User: How does this antibody Fv sit on its target, a bacterial DUF5640 domain-containing protein?

Target: MKKTLLISMLIAMMSITLTSCDPDDDYYYYDAPFLGSWMSDDHSSSFTFYANGTGVYTDFYTNSSTSITWEADDYNLWIYPNDGWGDTWSYQWDVYGNTLELFDLDYGGYIYYYAY

Starting design: VH: EVQLVESGGGLVQPGGSLRLSCAASGFLVSHYNLNWVRQAPGKGLEWVGEIRVKPQGYTTHYAESVKGRFTISRDDSKNSLYLQMNSLKTEDTAVYYCARLRRRPHLGRPHPPPTQPWGQGTTVTVSS VL: DIVMTQTPLSLSVTPGQPASISCKSSQSLVDSNGYTSLNWVLQKPGQSPQRLIYEVSNRVSGVPDRFSGSGSGTDFTLKISRVEAEDVGVYYCMQRVSPPTFGQGTKLEIK

Structure prediction before any mutation:
């Protein structure tokens, strides 16, 4: 089990006293550590996450960009591409230093992005 | 464990109505587009329709064979998907499945594909 | 609508022998992002459908390596290098470029 999950569980217990009692309020995370722009370690793709729940995914192999919206809680990140037929992209996220670590909940495996 | 379980099938007369339910466990339906697929006795699979997630406006899409007669809905708070079938015809006789149907994998990854759960199906028989 | 045409519709195979199923689409299955959304689905007797192959050639986790998919554009093939008794059922190709459509199905039997 990766250390980030244990740390996130501890943080979540400490933060319970600060938030609304409405569970739906926990999905909008405007101060998320993953806000900003991130480049994959092989430079094949990038994400930009904005505080308003929108963003951009860029695929440098196809030279294409896709508008996205996203929802997140302390552990999960759900990305909704605006491409007509797009499926939800589901991750567990962690941010440490200049690294965004994503665990792909649909396909398995880790993906690493770096702040730029 | 990811599961989908259909219910509400039965015998109904032509012109009648029936409502199917699909209960999910092991994942939150609120984050996923969901589909109905049916299979008439001795026939192949036929897509019935899709309902999208709230961030995509809960939009629905239907096969031409059911458009105007069937309505797909979801209740994310109950983790459930529904199919309202009106003006039923004998050709609507089928086993009905709910399913997650993905268009493509996430870009740039040599990963195993996600589990695409299908339910066990519920049988609808339309006969006089 | 994209029409999916499978051949053959029925296939009887001696255990241990290969099998091959063709799927042809009425138009290209390459989407606007360059992906080919062609899947193979198996329905074993008395069971719900299950996906075997996604995006032409990628095996779903747990699918034996005797299953392989190939093709491009409008022509696709599913091969089973050595058929086993557990492989019986109906095989469907399915496209997801637009609203999904399925081929007619190919019934695989052991002779």
């Amino acid at each position: 089990m990766k250390k980030t999950l244990l740390i996130s569980m501890l943080i979540a217990m400490m933060s319970i006293t600060l938030t609304s009692c409405d569970p739906d309020d926990d999905y909008y995370y405007y101060d998320a550590p993953f806000l900003g722009s991130w480049m994959s370690d092989d430079h094949s793709s990038s994400f930009t996450f904005y505080a308003n729940g929108t963003g951009v995914y860029t695929d440098f192999y196809t030279n294409s960009s896709t508008s996205i919206t996203w929802e997140a809680d302390d552990y999960n990140l759900w990305i909704y591409p605006n491409d007509g037929w797009g499926d939800t992209w589901s991750y567990q996220w962690d941010v440490y230093g200049n690294t965004l670590e994503l665990f792909d909940l649909d396909y398995g495996g880790y993906i690493y992005y770096y702040a730029y | 464990e990811v599961q989908l379980v259909e219910s509400g099938g039965g015998l109904v007369q032509p012109g009648g109505s029936l409502r199917l339910s699909c209960a999910a466990s092991g994942f939150l339906v609120s984050h996923y587009n969901l589909n109905w697929v049916r299979q008439a006795p001795g026939k192949g699979l036929e897509w019935v329709g899709e309902i999208r997630v709230k961030p995509q406006g809960y939009t629905t899409h239907y096969a031409e064979s059911v458009k105007g007669r069937f309505t797909i809905s979801r209740d994310d708070s109950k983790n459930s998907l529904y199919l309202q079938m009106n003006s039923l015809k004998t050709e609507d006789t089928a086993v009905y499945y709910c399913a997650r149907l993905r268009r493509r994998p996430h870009l740039g990854r040599p990963h195993p594909p996600p589990t695409q759960p299908w339910g066990q199906g519920t049988t609808v028989t339309v006969s006089s | 609508d994209i029409v999916m045409t499978q051949t053959p519709l029925s296939l009887s195979v001696t255990p241990g022998q290969p099998a091959s199923i063709s799927c042809k689409s009425s138009q290209s299955l390459v989407d606007s992002n360059g992906y080919t959304s062609l899947n193979w689905v198996l329905q074993k007797p008395g069971q719900s459908p299950q996906r075997l192959i996604y995006e032409v050639s990628n095996r779903v986790s747990g699918v034996p390596d005797r299953f392989s998919g190939s093709g491009s554009g409008t022509d696709f093939t599913l091969k089973i290098s050595r058929v086993e008794a557990e492989d019986v059922g109906v095989y469907y190709c399915m496209q997801r470029v637009s609203p999904p459509t399925f081929g007619q199905g190919t019934k695989l039997e052991i002779k």

Reply: The structures are modeled, so every binding effect here is a prediction rather than a measurement. Numbering runs sequentially along each chain. CDR-H3 sets arginines against target D83, D104 and D106 and lies along target Y107. CDR-H1 meets target W78, T88 and S90, while CDR-H2 covers target Y80.

User: VH R103 rests on target W85, its backbone hydrogen-bonded to target D87. Does the variant with R to E at position 103 lose affinity?

Reply: No, predicted affinity is preserved. The glutamate only grazes those residues, but the pose shifts and VH Y32 bonds to target D106, perhaps compensating. The starting sequence remains the working design.

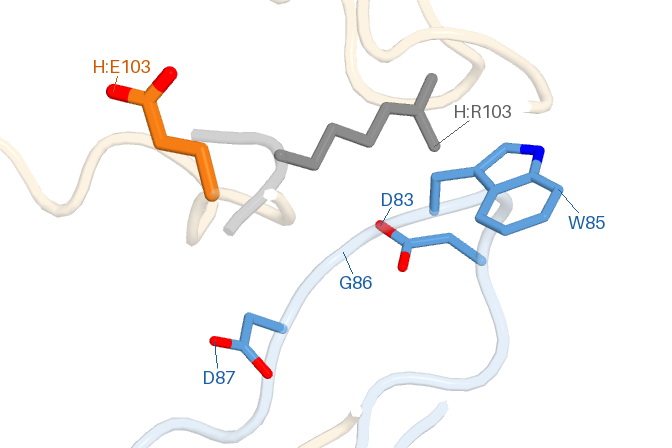
VH R to E at position 103 near target W85 and D87, with the old side chain gray, the new orange and the target blue. Here and below, any dashes link polar atoms that lie close in one sampled model; some don't hold up in repeat predictions, and the text doesn't count them.

User: VH E50 has no stable contact, and VH R52 skims target G84, W85 and G86. Would E to G at position 50 with R to L at position 52 tighten or loosen the grip?

Reply: Neither, the predictions suggest, so neither mutation is kept. The glycine stays unengaged and the leucine brushes target G84. In a shifted pose, VH H61 meets target W85, possibly offsetting a lost salt bridge to target D83.

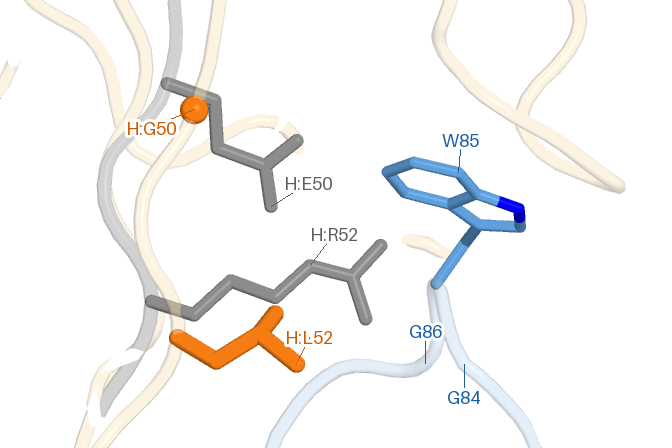
VH E to G at position 50 and R to L at position 52, beside target G84, W85 and G86.

User: VH L107 contacts target Y57, and VL R96 grazes target W85. Should I prioritize L to I at VH position 107 with R to I at VL position 96?

Reply: No particular reason; computed binding is about unchanged, and the working design stands. VH I107 meets target I111 instead, apparently trading one hydrophobic contact for another, while VL I96 stays peripheral.

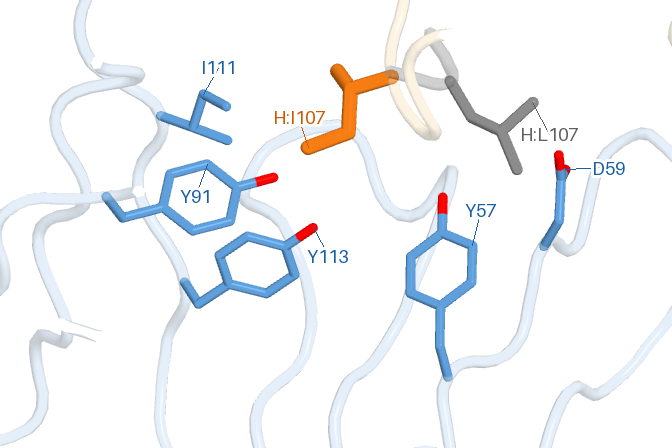
VH L to I at position 107, with target Y57 and I111.

User: VH R104 and R109 form salt bridges with target D83 and D104 respectively, the latter arginine also touching target I111. Say we engineer R to T at both positions. Gain, loss, or no real change?

Reply: A predicted gain, making this the working design. VH T109 lies against target Y107, which VH T104 just brushes. The pose shifts, bringing VH W47 and E50 onto target W85. Shorter side chains may allow a fit worth more than the salt bridges, though neither mutation is tested alone.

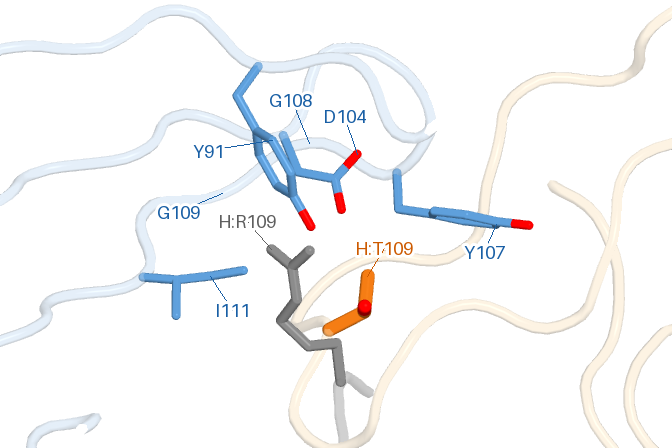
VH R to T at position 109, with target D104, Y107 and I111.

User: VH R103 now bonds through its backbone to target Y107, and VH L107 leans on target Y61. Which way does R to Y at position 103 with L to K at position 107 shift affinity?

Reply: Downward; affinity is expected to drop, so both are discarded. Each new residue makes only glancing contact, and VH H106 leaves target Y57. Lost packing against target tyrosines may be responsible.

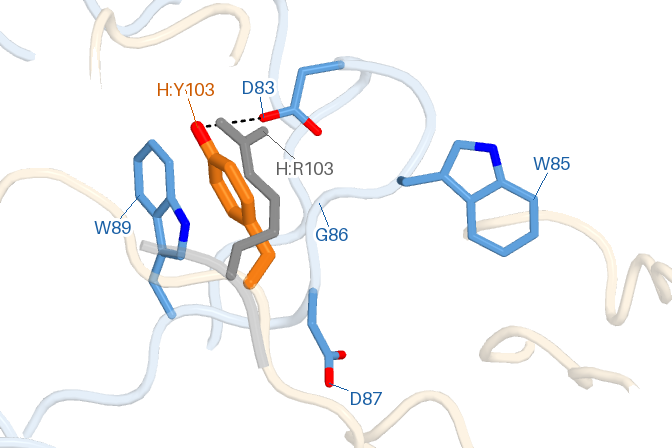
VH R to Y at position 103, with target W85, D87 and W89.

User: VH Y32 touches target T88 and hydrogen-bonds to target S90; VH R102 pairs with target D106. Does Y to T at position 32 with R to N at position 102 cost us anything?

Reply: Yes, predicted binding weakens, and the variant is dropped. No reliable pose emerges, so blaming the missing ring or charge is conjecture.

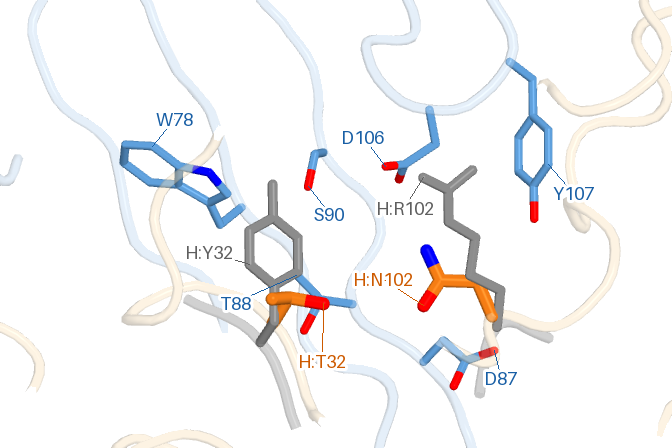
VH Y to T at position 32 and R to N at position 102, with target T88, S90 and D106.

User: VH H106 contacts target Y57 and bonds to target Y91; VL N33 hydrogen-bonds to target T62, T66 and D83. Does H to G at VH position 106 with N to D at VL position 33 lose affinity?

Reply: Yes, modeled affinity falls, so neither is kept. The glycine offers only a backbone bond to target Y57. The aspartate meets target W89 but sits near target D83. Charge repulsion, the lost histidine ring or both could explain it.

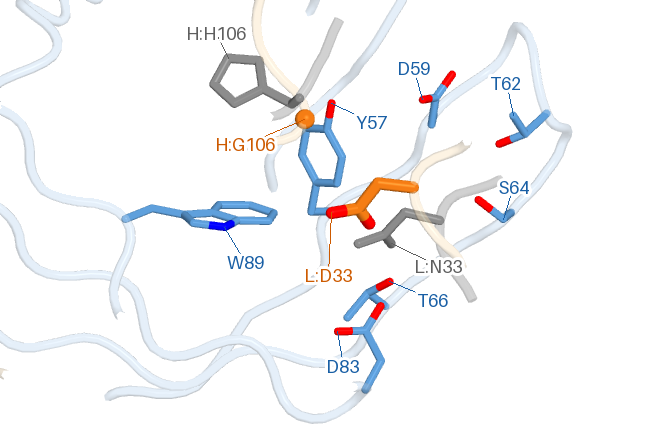
VH H to G at position 106 and VL N to D at position 33, with target Y57, D83 and W89.

User: With VH R103 bonded through its backbone to target Y107, would R to E at position 103 now tighten or loosen the grip?

Reply: Loosen it, by prediction, so arginine stays. The glutamate rests on target Y107, but VH T109 loses that ring and VH R100 loses its salt bridge to target D87. This mutation is tolerated in the starting design; with two arginines gone, another acid may suit this acidic surface less well.

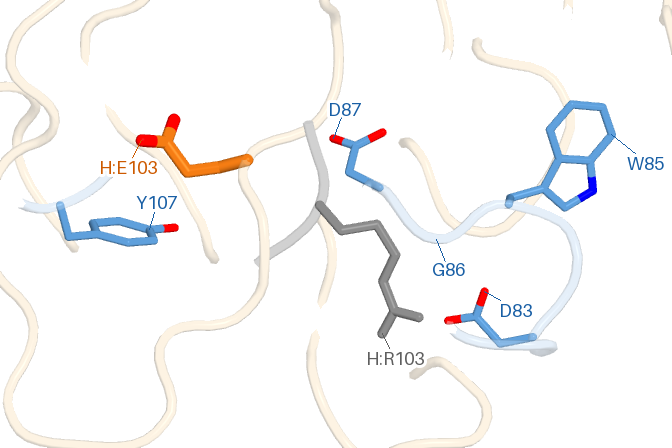
VH R to E at position 103, with target D83, D87 and Y107.

User: VH V53 sits against target Y80. Should I prioritize V to D at position 53?

Reply: No, leave it out; predicted binding falls sharply. There is no trustworthy pose to inspect, but burying a charge against an aromatic ring is probably costly.

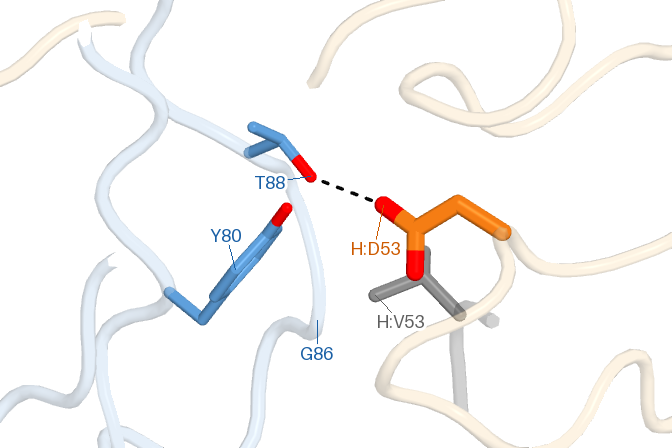
VH V to D at position 53, beside target Y80.

User: VH H111 touches target G108. Say we introduce H to F at position 111. Gain, loss, or no real change?

Reply: No real change is predicted, so histidine stays. Phenylalanine covers target G108 and G109, but VH P110 loses the latter and VH W47 leaves target W85, plausibly an even trade.

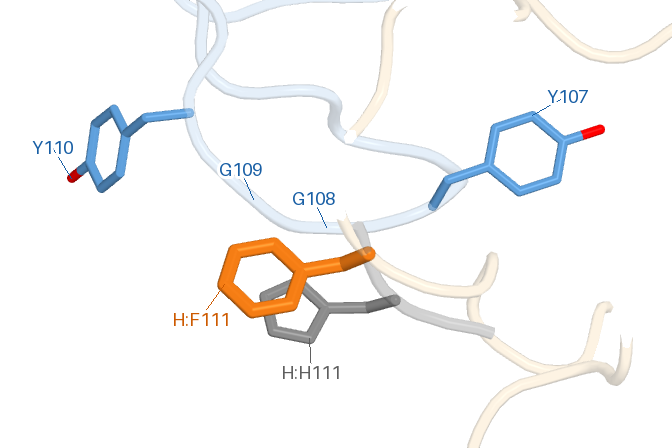
VH H to F at position 111, with target G108 and G109.

User: VH P113 lies against target Y107. Predict how P to A at position 113 shifts affinity.

Reply: Upward; computed affinity rises, and the mutation joins the working design. Alanine keeps the contact, and VL R51 gains a hydrogen bond to the same tyrosine. Removing proline's constraint may let the loop settle better.

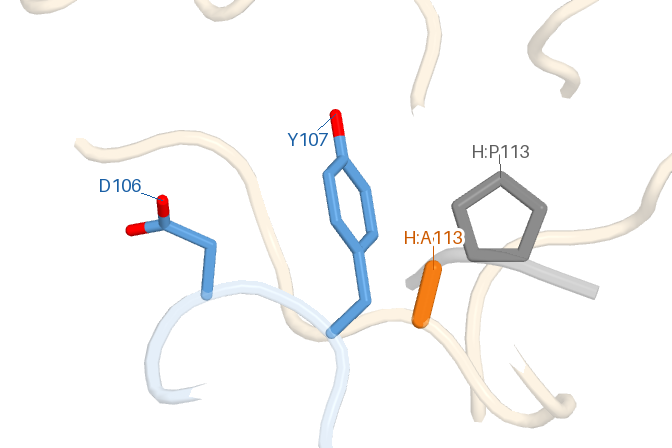
VH P to A at position 113, with target D106 and Y107.

User: VH L101 scarcely reaches target D87, and VH H111 now lacks a stable contact. Does L to Y at position 101 with H to G at position 111 cost us anything?

Reply: No, it gains predicted binding, and both carry forward. The tyrosine only skims target D87, and the glycine target Y107 and G108. Elsewhere, VH L107 gains contact with target Y61 and VH P110 with target D104, while some other contacts lapse. The benefit may be indirect, through loop shape, and cannot be assigned to either mutation.

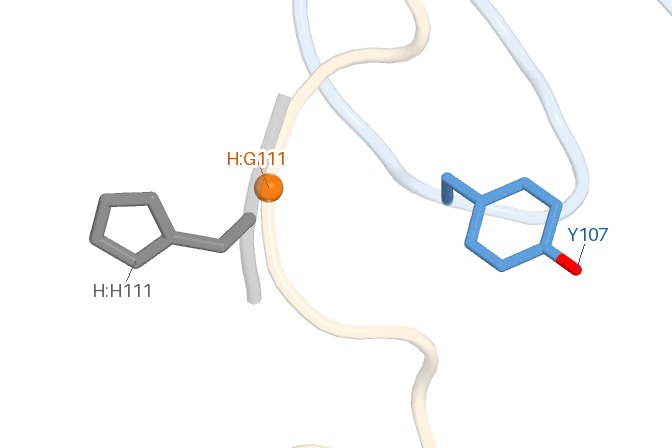
VH H to G at position 111, beside target Y107.

User: VL R96 now forms a salt bridge with target D87, and VL V97 brushes target W85. Does R to Y at position 96 with V to I at position 97 lose affinity?

Reply: Yes, the predicted loss is large, and the working design stands. Both new residues make only marginal contact. Losing the salt bridge is a plausible cause: the earlier, tolerated isoleucine at VL position 96 has no such bridge to break. The second mutation may also contribute.

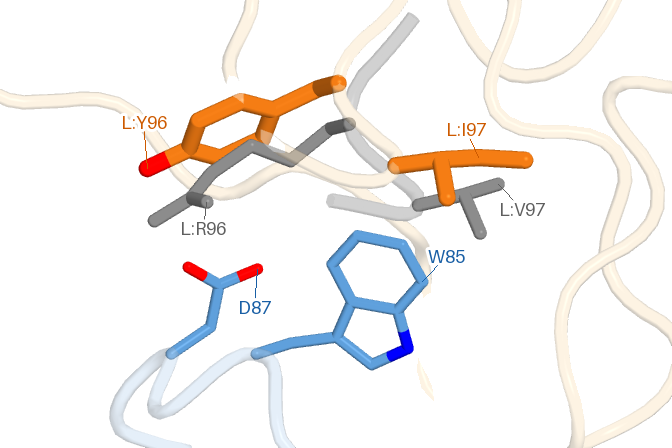
VL R to Y at position 96 and V to I at position 97, with target W85 and D87.

User: VH R102 holds target D106 by a salt bridge and a hydrogen bond; VL S37 has no lasting contact. Would R to P at VH position 102 with S to Y at VL position 37 tighten or loosen the grip?

Reply: Loosen it, according to the predictions, so neither is adopted. The proline grazes target D87 and Y107, and the tyrosine finds no steady partner. VH R103 pairs with target D106 instead, apparently without making up the loss.

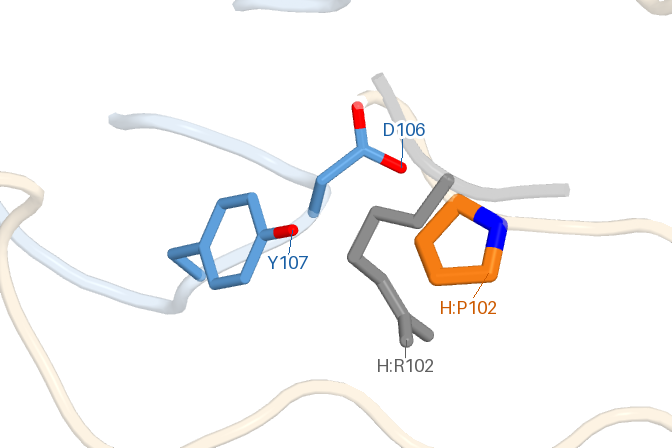
VH R to P at position 102, with target D106 and Y107.

User: Which design comes out best?

Reply: This one: VH: EVQLVESGGGLVQPGGSLRLSCAASGFLVSHYNLNWVRQAPGKGLEWVGEIRVKPQGYTTHYAESVKGRFTISRDDSKNSLYLQMNSLKTEDTAVYYCARYRRTPHLGTPGPAPTQPWGQGTTVTVSS VL: DIVMTQTPLSLSVTPGQPASISCKSSQSLVDSNGYTSLNWVLQKPGQSPQRLIYEVSNRVSGVPDRFSGSGSGTDFTLKISRVEAEDVGVYYCMQRVSPPTFGQGTKLEIK

Its mutations are all in VH: L to Y at position 101, R to T at positions 104 and 109, H to G at position 111 and P to A at position 113. It is predicted to bind far better than the start, with moderate confidence in the interface.

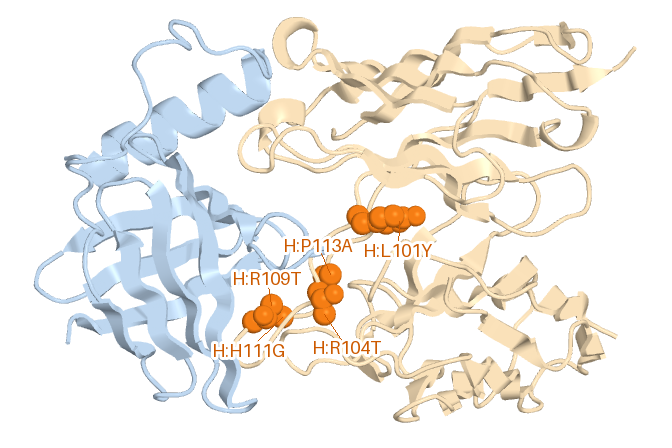
The final complex, with the target pale blue, the binder pale orange and the mutated side chains as orange spheres.

User: What does this target want from a binder?

Reply: The predictions favor selectively placed arginines: VH R100 and R102 at target D106, VH R103 at target D104, and VL R96 at target D87. They favor a hydrophobic side chain at VH 53 against target Y80, and small residues at VH 104, 109, 111 and 113 around target Y107. Rings at VH 32 and 106 and a neutral hydrogen-bonding residue at VL 33 look worth keeping, though many of these preferences rest on paired mutations. They argue against acids at VH 53, VL 33 and, in the shifted pose, VH 103, and against replacing VH R102 or VL R96 once it pairs with the target.